# Substitutions in a minibinder against a cupin protein

The target was a mannose-6-phosphate isomerase-like protein of the cupin superfamily, from Actinomycetes.

Target sequence: MSGKYDHLFVTNFKECASDMVYEGDVAGQRLPPNLSEPLAAMRAADVASASTYITTSWVSQIDHEVEWVREHEHIYDEVLMFVGNDPNNQNDLGGEVYMTIEGEKHVFTTTTSVFIPAGTKHCPLGFHKVDRPFLFFAVALSGTGNYMP

Starting minibinder: RKLTEEELSRLIAELAAEEIAENPGEPDYVEYLRSPEFQAHAEEFKQVMLHSGNPPDPAQLRRFFKIFIAWARALFERDMAEARRTGRPPSFR

Predicted structure:
């Protein structure tokens, strides 16, 4: 180890789909064509002291509706983040996302984060359209840094 | 009031025993629920309960255990399907 704190950095995000095999089957679909493969931004497998599990994907341009995630629930609190890529208009997402919470559909076009308490049924999640690419993050507040649905 | 780690361990063991008792006709699943593999998953579940921002009361623990056990059952069924496909024993055996 070349530095005292080097072990705290994740500088080459790893593919993490193998951690989420259950969710893929239960939430139940192939990755949409406009989504990059999920990468682990932070997890205990990469930083042993990490207490959260964080994935990231790029959401690319698409001119038609795409459904991504089906309804499910988790035993931990979760934050979903949809972050626009325009530094001159940081609140503009560049797309239109729909997200269902306990059967109630919400639609937004702005940079948005969603707090989902443990045991809250959420999704479907998808896009009505995406004009410009944006970043997506899923943050599992598990306290363990491991994935568990 | 907040459940202690010892209370969580006891309640989780009781909930796992209930799952065994509710599935007497599934010997492979019962074997899985008694396996070190399942015990490791149950320990991870306990750690999530201890370290989550909303530690559960006993009723909430039972609800979260139902979510956990559905996940554990799905893993068991996948392991059994892979064992049948490959001719190898499942990972918990």
């Amino acid at each position: 180890m070349s530095g005292k704190y080097d072990h705290l950095f994740v500088t080459n995000f790893k593919e993490c789909a193998s951690d989420m095999v259950y969710e893929g089957d239960v939430a139940g679909q192939r990755l949409p064509p406009n989504l990059s493969e999920p990468l682990a931004a932070m997890r205990a497998a990469d930083v042993a002291s990490a207490s959260t599990y964080i994935t990231t994907s790029w959401v690319s341009q698409i001119d038609h509706e795409v459904e991504w995630v089906r309804e499910h629930e988790h035993i931990y609190d979760e934050v979903l983040m949809f972050v626009g890529n325009d530094p001159n208009n940081q609140n503009d997402l560049g797309g239109e996302v729909y997200m269902t919470i306990e059967g109630e559909k919400h639609v937004f076009t702005t940079t948005t984060s969603v707090f989902i308490p443990a045991g809250t049924k959420h999704c479907p999640l998808g896009f009505h359209k995406v004009d410009r690419p944006f970043l997506f993050f899923a943050v599992a507040l598990s306290g363990t840094g491991n994935y568990m649905p | 009031r907040k459940l202690t780690e010892e209370e969580l361990s006891r309640l989780i063991a009781e909930l796992a025993a209930e799952e065994i008792a509710e599935n007497p006709g599934e010997p492979d699943y019962v074997e899985y629920l008694r396996s070190p593999e399942f015990q490791a998953h149950a320990e991870e579940f306990k750690q999530v309960m201890l370290h989550s921002g909303n530690p559960p009361d006993p009723a909430q623990l039972r609800r979260f255990f139902k979510i956990f056990i559905a996940w554990a059952r799905a893993l068991f069924e996948r392991d059994m399907a892979e064992a049948r496909r490959t001719g190898r024993p499942p990972s918990f055996r």

All structures and outcomes below were predicted by computation and judged at the binding interface, rather than measured.

## 1. Positions 51 and 64

The first mutant combined H to N at position 51 with F to W at position 64, and the modelled interaction got stronger. On binder helix 3, H51 had rested against target G143, whereas N51 only grazed S142 and G143. On helix 4, W64 kept the contacts with target I75 and A118, reached G119 and hydrogen-bonded to E73, which a phenylalanine side chain cannot do.

The pose also shifted: among other changes, binder R78 gained a hydrogen bond to the backbone of target S18, and binder R63 lost one to target G119. Neither substitution could be credited alone. Both were carried forward into the template, the best design so far.

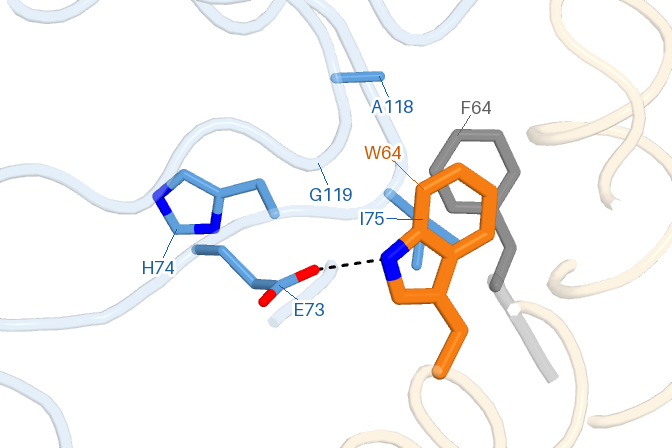
F to W at position 64, with the old side chain in gray, the new one in orange and target residues, including E73, I75, A118 and G119, in blue. Here and below, any dashes link polar atoms that lie close in one sampled model; the discussion ignores those that don't recur across predictions.

## 2. Positions 45 and 71

F to I at position 45, together with W to I at position 71, was predicted to impair binding severely. In the template, F45 on helix 3 lay against target I75, and W71 on helix 4 spanned target V21, Y147 and P149. The mutant could not be placed reliably on the target. Isoleucine is hydrophobic but lacks the reach of an aromatic ring, which probably mattered at one or both positions. The template was kept.

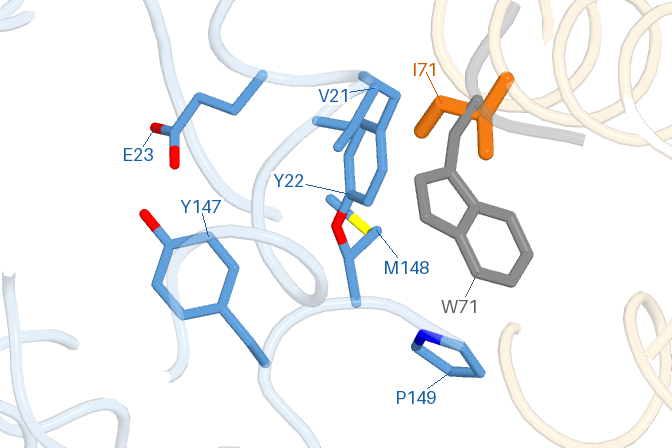
W to I at position 71, shown with target V21, Y22, Y147, M148 and P149.

## 3. Positions 64 and 86

The modelled interface improved with W to F at position 64 and T to S at position 86. The restored F64 gave up the hydrogen bond to target E73 but still touched I75, A118 and G119. Binder I67 regained target I75, and binder F68 met target M148. Position 86, farther along helix 4, had no lasting contact with the target in either form.

The smaller ring may have let its neighbours settle closer, although an indirect effect of S86 could not be excluded. This mutant became the template, differing from the start by N51 and S86.

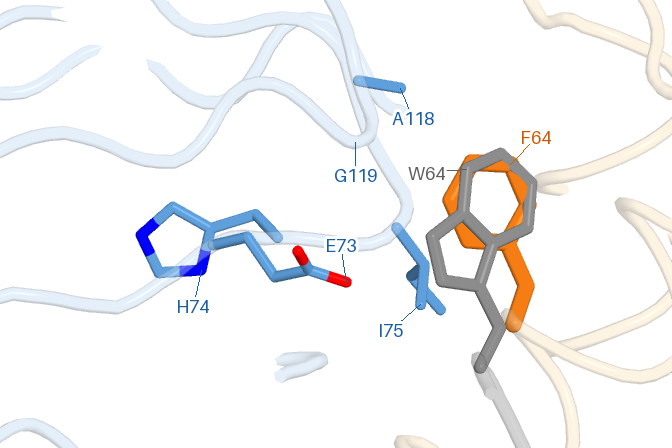
W to F at position 64, beside target E73, I75, A118 and G119.

## 4. Position 64

With F to I at position 64, the modelled interaction got much weaker. F64 had bridged target I75, A118 and G119, while I64 reached only I75. Other contacts disappeared too, including that of binder I67 with target P149, and gains such as a hydrogen bond from binder N54 to target D77 did not compensate. A short, branched side chain seemed unable to cover this patch, and F64 stayed.

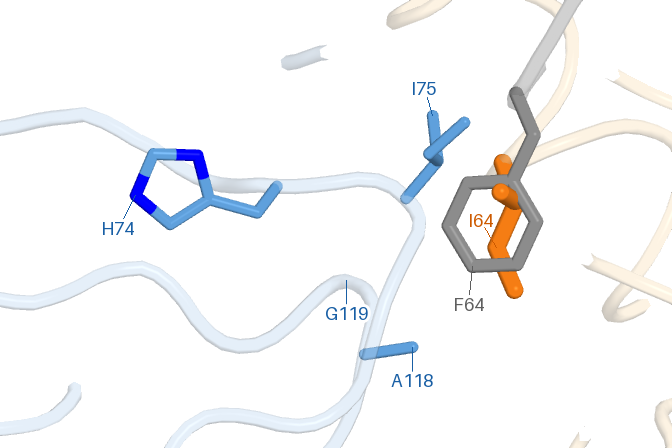
F to I at position 64, with target H74, I75, A118 and G119.

## 5. Position 51

N to T at position 51 made the modelled interface deteriorate sharply. In the template N51 sat against target G143, and T51 touched both G143 and S142, so the contacts did not explain the loss. Threonine branches close to the backbone and is often unfavourable in helices, which was one possible cause. N51 was retained.

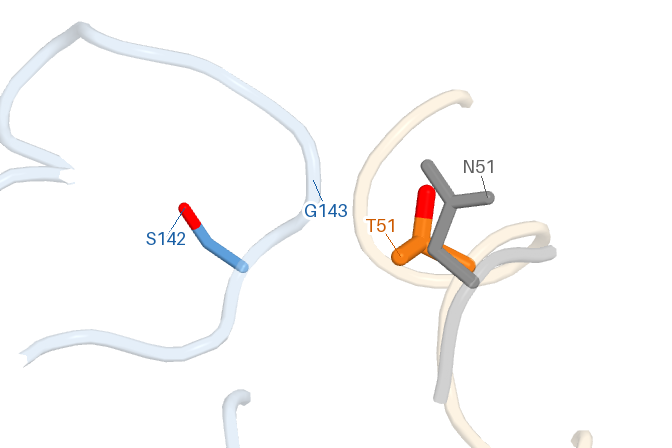
N to T at position 51, next to target S142 and G143.

## 6. Position 45

The substitution F to N at position 45 was predicted to impair binding. N45 still touched target I75 and also reached M148. Nearby contacts rearranged, with binder F64 moving from target A118 toward E73 and H74, and binder E44 losing target M148. A small polar amide was probably a poorer partner than a phenyl ring for these nonpolar side chains, since burying it without a hydrogen bond is costly. The template kept F45.

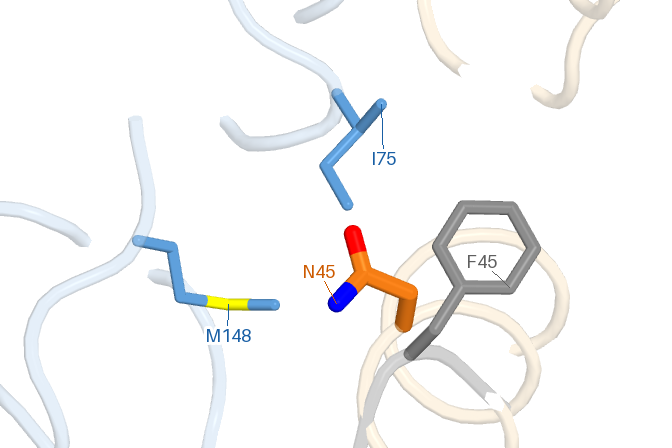
F to N at position 45, with target I75 and M148.

## 7. Positions 45 and 67

Pairing F to E at position 45 with I to M at position 67 left the modelled interaction far weaker. Binder F45 and I67 had both contacted target I75, with I67 also meeting E73 and P149 from helix 4. No dependable pose emerged for the mutant, so its contacts could not be read. A charge beside the nonpolar target I75 was a plausible cause, though this pair alone could not show it. Neither substitution was kept.

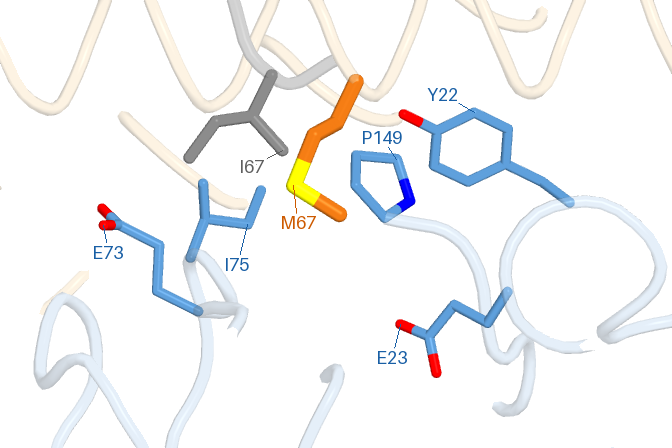
I to M at position 67, among target Y22, E23, E73, I75 and P149.

## 8. Positions 67 and 70

When I to M at position 67 came with A to D at position 70, predicted binding was essentially unchanged. M67 held on to target E73 and I75 and exchanged P149 for H74. Neither alanine nor aspartate at binder position 70 engaged the target consistently. Flexible, nonpolar methionine appeared to be an acceptable stand-in for isoleucine, which pointed to E45 as the likelier problem in mutant 7. The template stayed as it was.

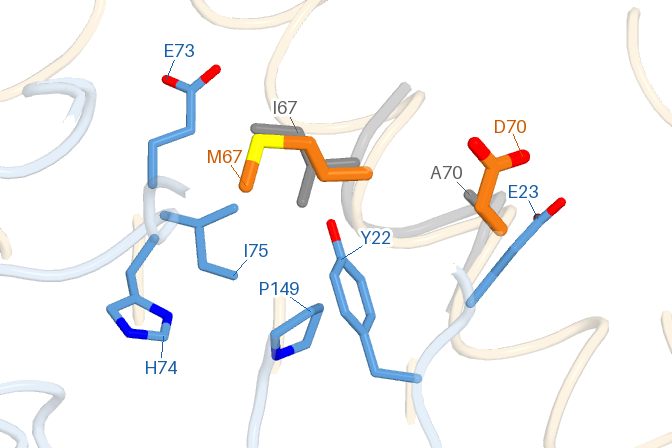
I to M at position 67 and A to D at position 70, with target residues including E73, H74, I75 and P149.

## 9. Positions 47 and 48

The modelled interface held about level after Q to N at position 47 and V to I at position 48, both on helix 3. Q47 had only brushed target S142, and the shorter N47 made no persistent contact. I48 met the same target residues as V48, namely I75, Y76, S142 and M148. This largely nonpolar site apparently had room for an extra carbon without rewarding it. Neither substitution was adopted.

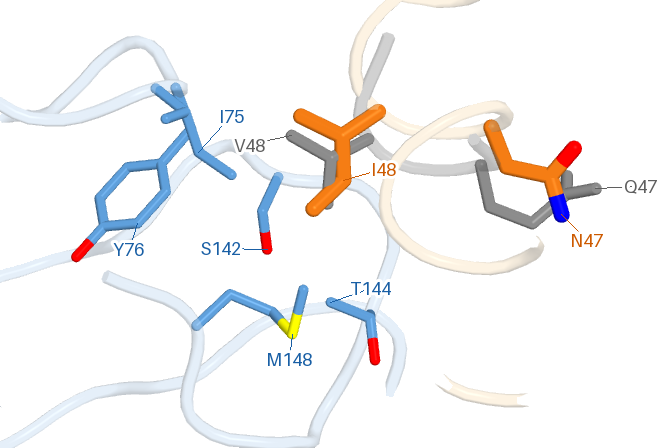
V to I at position 48 and Q to N at position 47, near target I75, Y76, S142 and M148.

## 10. Positions 44 and 45

E to V at position 44 and F to L at position 45 caused a large deterioration of the modelled interface. On helix 3, E44 had hydrogen-bonded to target N146. V44 lay against T144, N146 and M148 but had no polar group to form that bond. L45 lost target I75 and only skimmed M148. Either the missing hydrogen bond or the missing ring could have been responsible, and the template was unchanged.

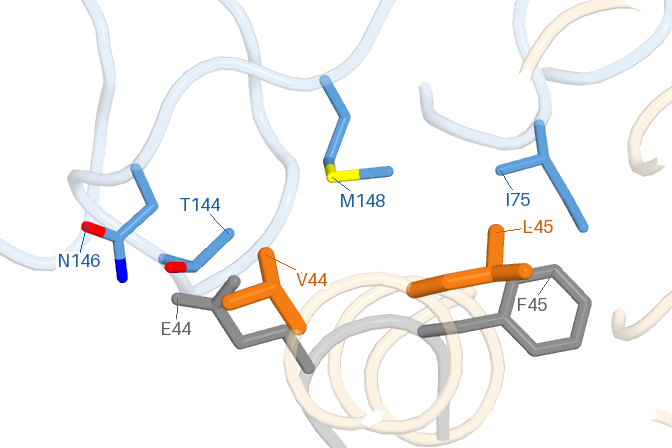
E to V at position 44 and F to L at position 45, with target I75, T144, N146 and M148.

## 11. Positions 48 and 63

This mutant carried V to H at position 48 and R to Y at position 63, which were predicted to impair binding greatly. V48 had nestled among target I75, Y76, S142 and M148, while R63 on helix 4 formed a salt bridge with target E73. The mutant's position on the target was too uncertain to interpret. Histidine may have been too bulky or polar for its site, and tyrosine could not supply the positive charge, but the two effects were not separated. Both substitutions were dropped.

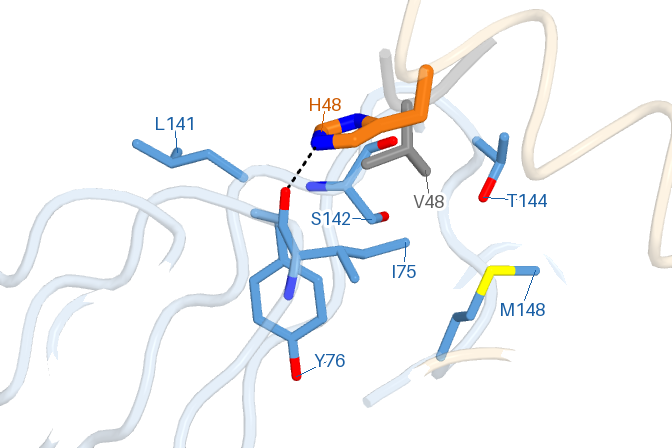
V to H at position 48, with target residues including I75, Y76, S142 and M148.

## 12. Positions 64 and 67

The modelled interaction became much weaker with F to L at position 64 and I to F at position 67. L64 retained target I75 but lost A118 and G119, just as I64 had. F67 kept only target E73, giving up I75 and P149. A new hydrogen bond from the backbone of binder G53 to target D77 apparently could not offset the thinner packing along helix 4, so the template stood.

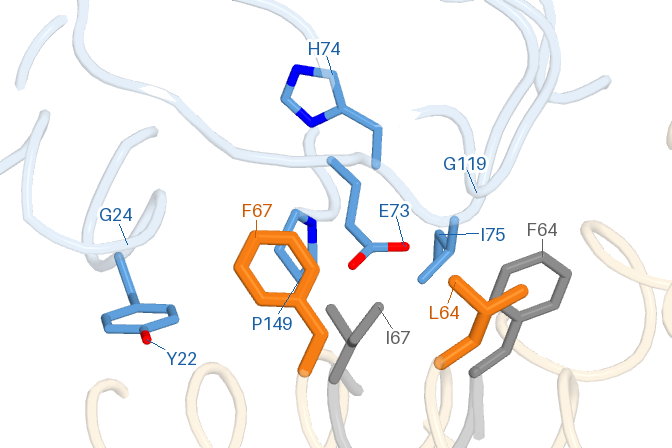
I to F at position 67 and F to L at position 64, alongside target E73, H74, I75, G119 and P149.

## 13. Position 67

On its own, I to F at position 67 was predicted to impair binding heavily. F67 again touched target E73 while losing I75 and P149. The disturbance spread: binder F64 lost target A118, binder F68 lost target M148, and binder R63 came close to the similarly charged target K121. The rigid ring probably fitted poorly where isoleucine and methionine were accommodated. It might have accounted for mutant 12 even without L64. I67 remained.

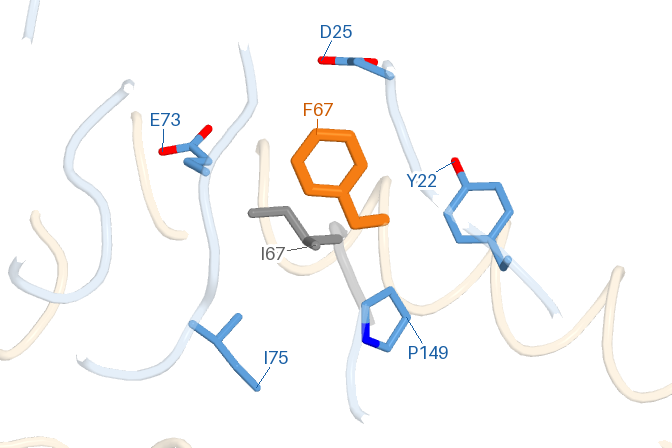
I to F at position 67, with target Y22, D25, E73, I75 and P149.

## 14. Positions 45 and 53

After F to H at position 45 and G to P at position 53, the modelled interface deteriorated greatly. F45 had leaned on target I75, and G53, in the binder loop between helices 3 and 4, had lightly touched target D77. The prediction gave no trustworthy arrangement for the new complex. Histidine put a more polar ring at a nonpolar contact, and proline restricted a flexible backbone, so either could have done the damage. Neither entered the template.

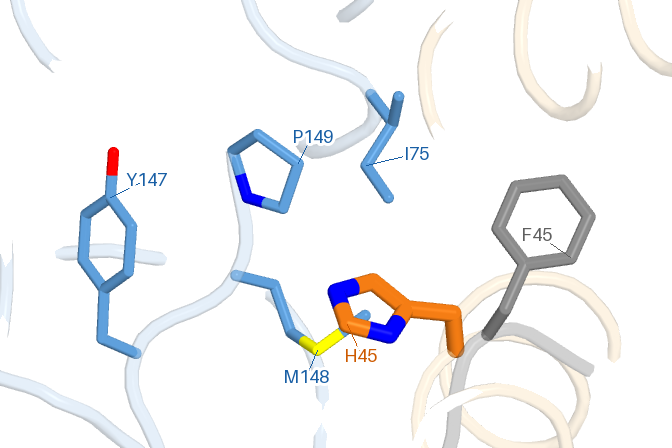
F to H at position 45, with the mutant laid onto the template's pose beside target I75, Y147, M148 and P149.

## 15. Position 44

E to D at position 44 was predicted to improve binding. D44 preserved the hydrogen bond to target N146 and the packing against N146 and M148, and added a hydrogen bond to T144. Elsewhere, the backbone of binder G53 bonded to target D77, while binder V48 lost target S142. The charge was the same, so the shorter side chain probably positioned its carboxylate better against this target loop, with less flexibility to give up. This mutant became the template.

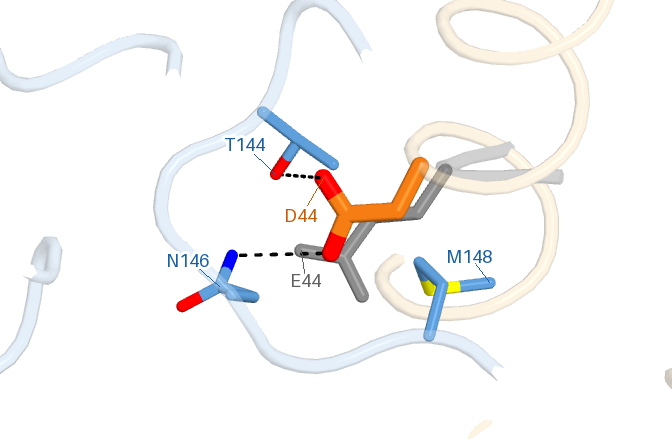
E to D at position 44, facing target T144, N146 and M148.

## 16. Position 44

With D to P at position 44, the modelled interaction got far weaker. D44 had hydrogen-bonded to target T144 and N146, whereas the proline mutant had no reliable placement. Proline cannot make those side-chain bonds and may also have distorted helix 3. D44 was kept.

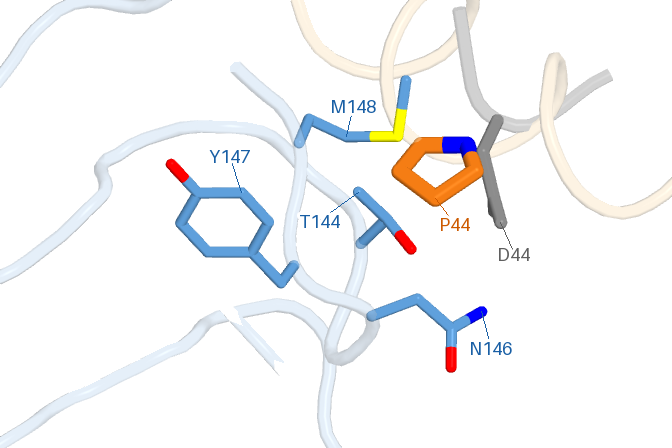
D to P at position 44, with the mutant superimposed on the template's pose near target T144, N146, Y147 and M148.

## The best design and what the target favors

The best design was mutant 15: RKLTEEELSRLIAELAAEEIAENPGEPDYVEYLRSPEFQAHAEDFKQVMLNSGNPPDPAQLRRFFKIFIAWARALFERDMAEARRSGRPPSFR

It carried E to D at position 44, H to N at position 51 and T to S at position 86. Its interface was predicted with confidence, and its modelled interaction was much stronger than that of the starting design.

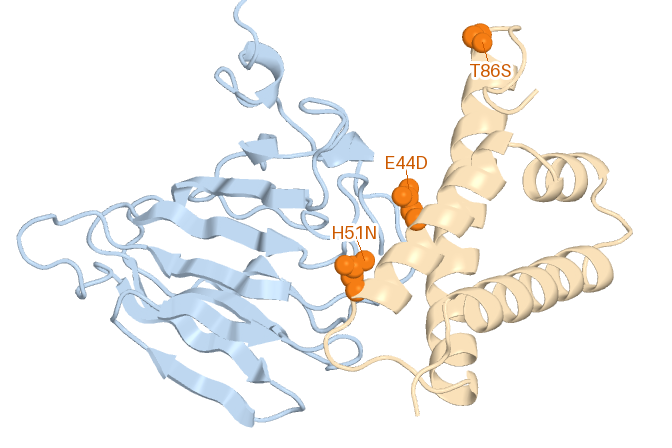
The whole final complex, with the target in pale blue, the binder in pale orange and the side chains that differ from the start as orange spheres.

The predictions favored a nonpolar cluster around target I75, supplied by binder F45, V48, M49, F64 and I67. Phenylalanine did best at position 45. At position 64, only the aromatic side chains reached target A118 and G119. Positions 48 and 67 suited nonpolar side chains without rings: valine or isoleucine at 48, and isoleucine or methionine at 67. Binder F68 and W71 extended this surface over target M148, with W71 also covering Y22, Y147 and P149, although neither was tested alone.

Around that cluster, the predictions favored a short acidic side chain at position 44, hydrogen-bonded to target T144 and N146, and asparagine over threonine at position 51. The best model also held a salt bridge from binder R63 to target E73, and hydrogen bonds from binder G53 and R78 to target D77 and S18, respectively.

The predictions argued against proline at position 44, polar or charged residues at 45, isoleucine at 64 and phenylalanine at 67. Binder V44, I45, L45, H48, P53, Y63, L64 and I71 appeared only in unfavourable pairs, so the case for avoiding each of them was less certain.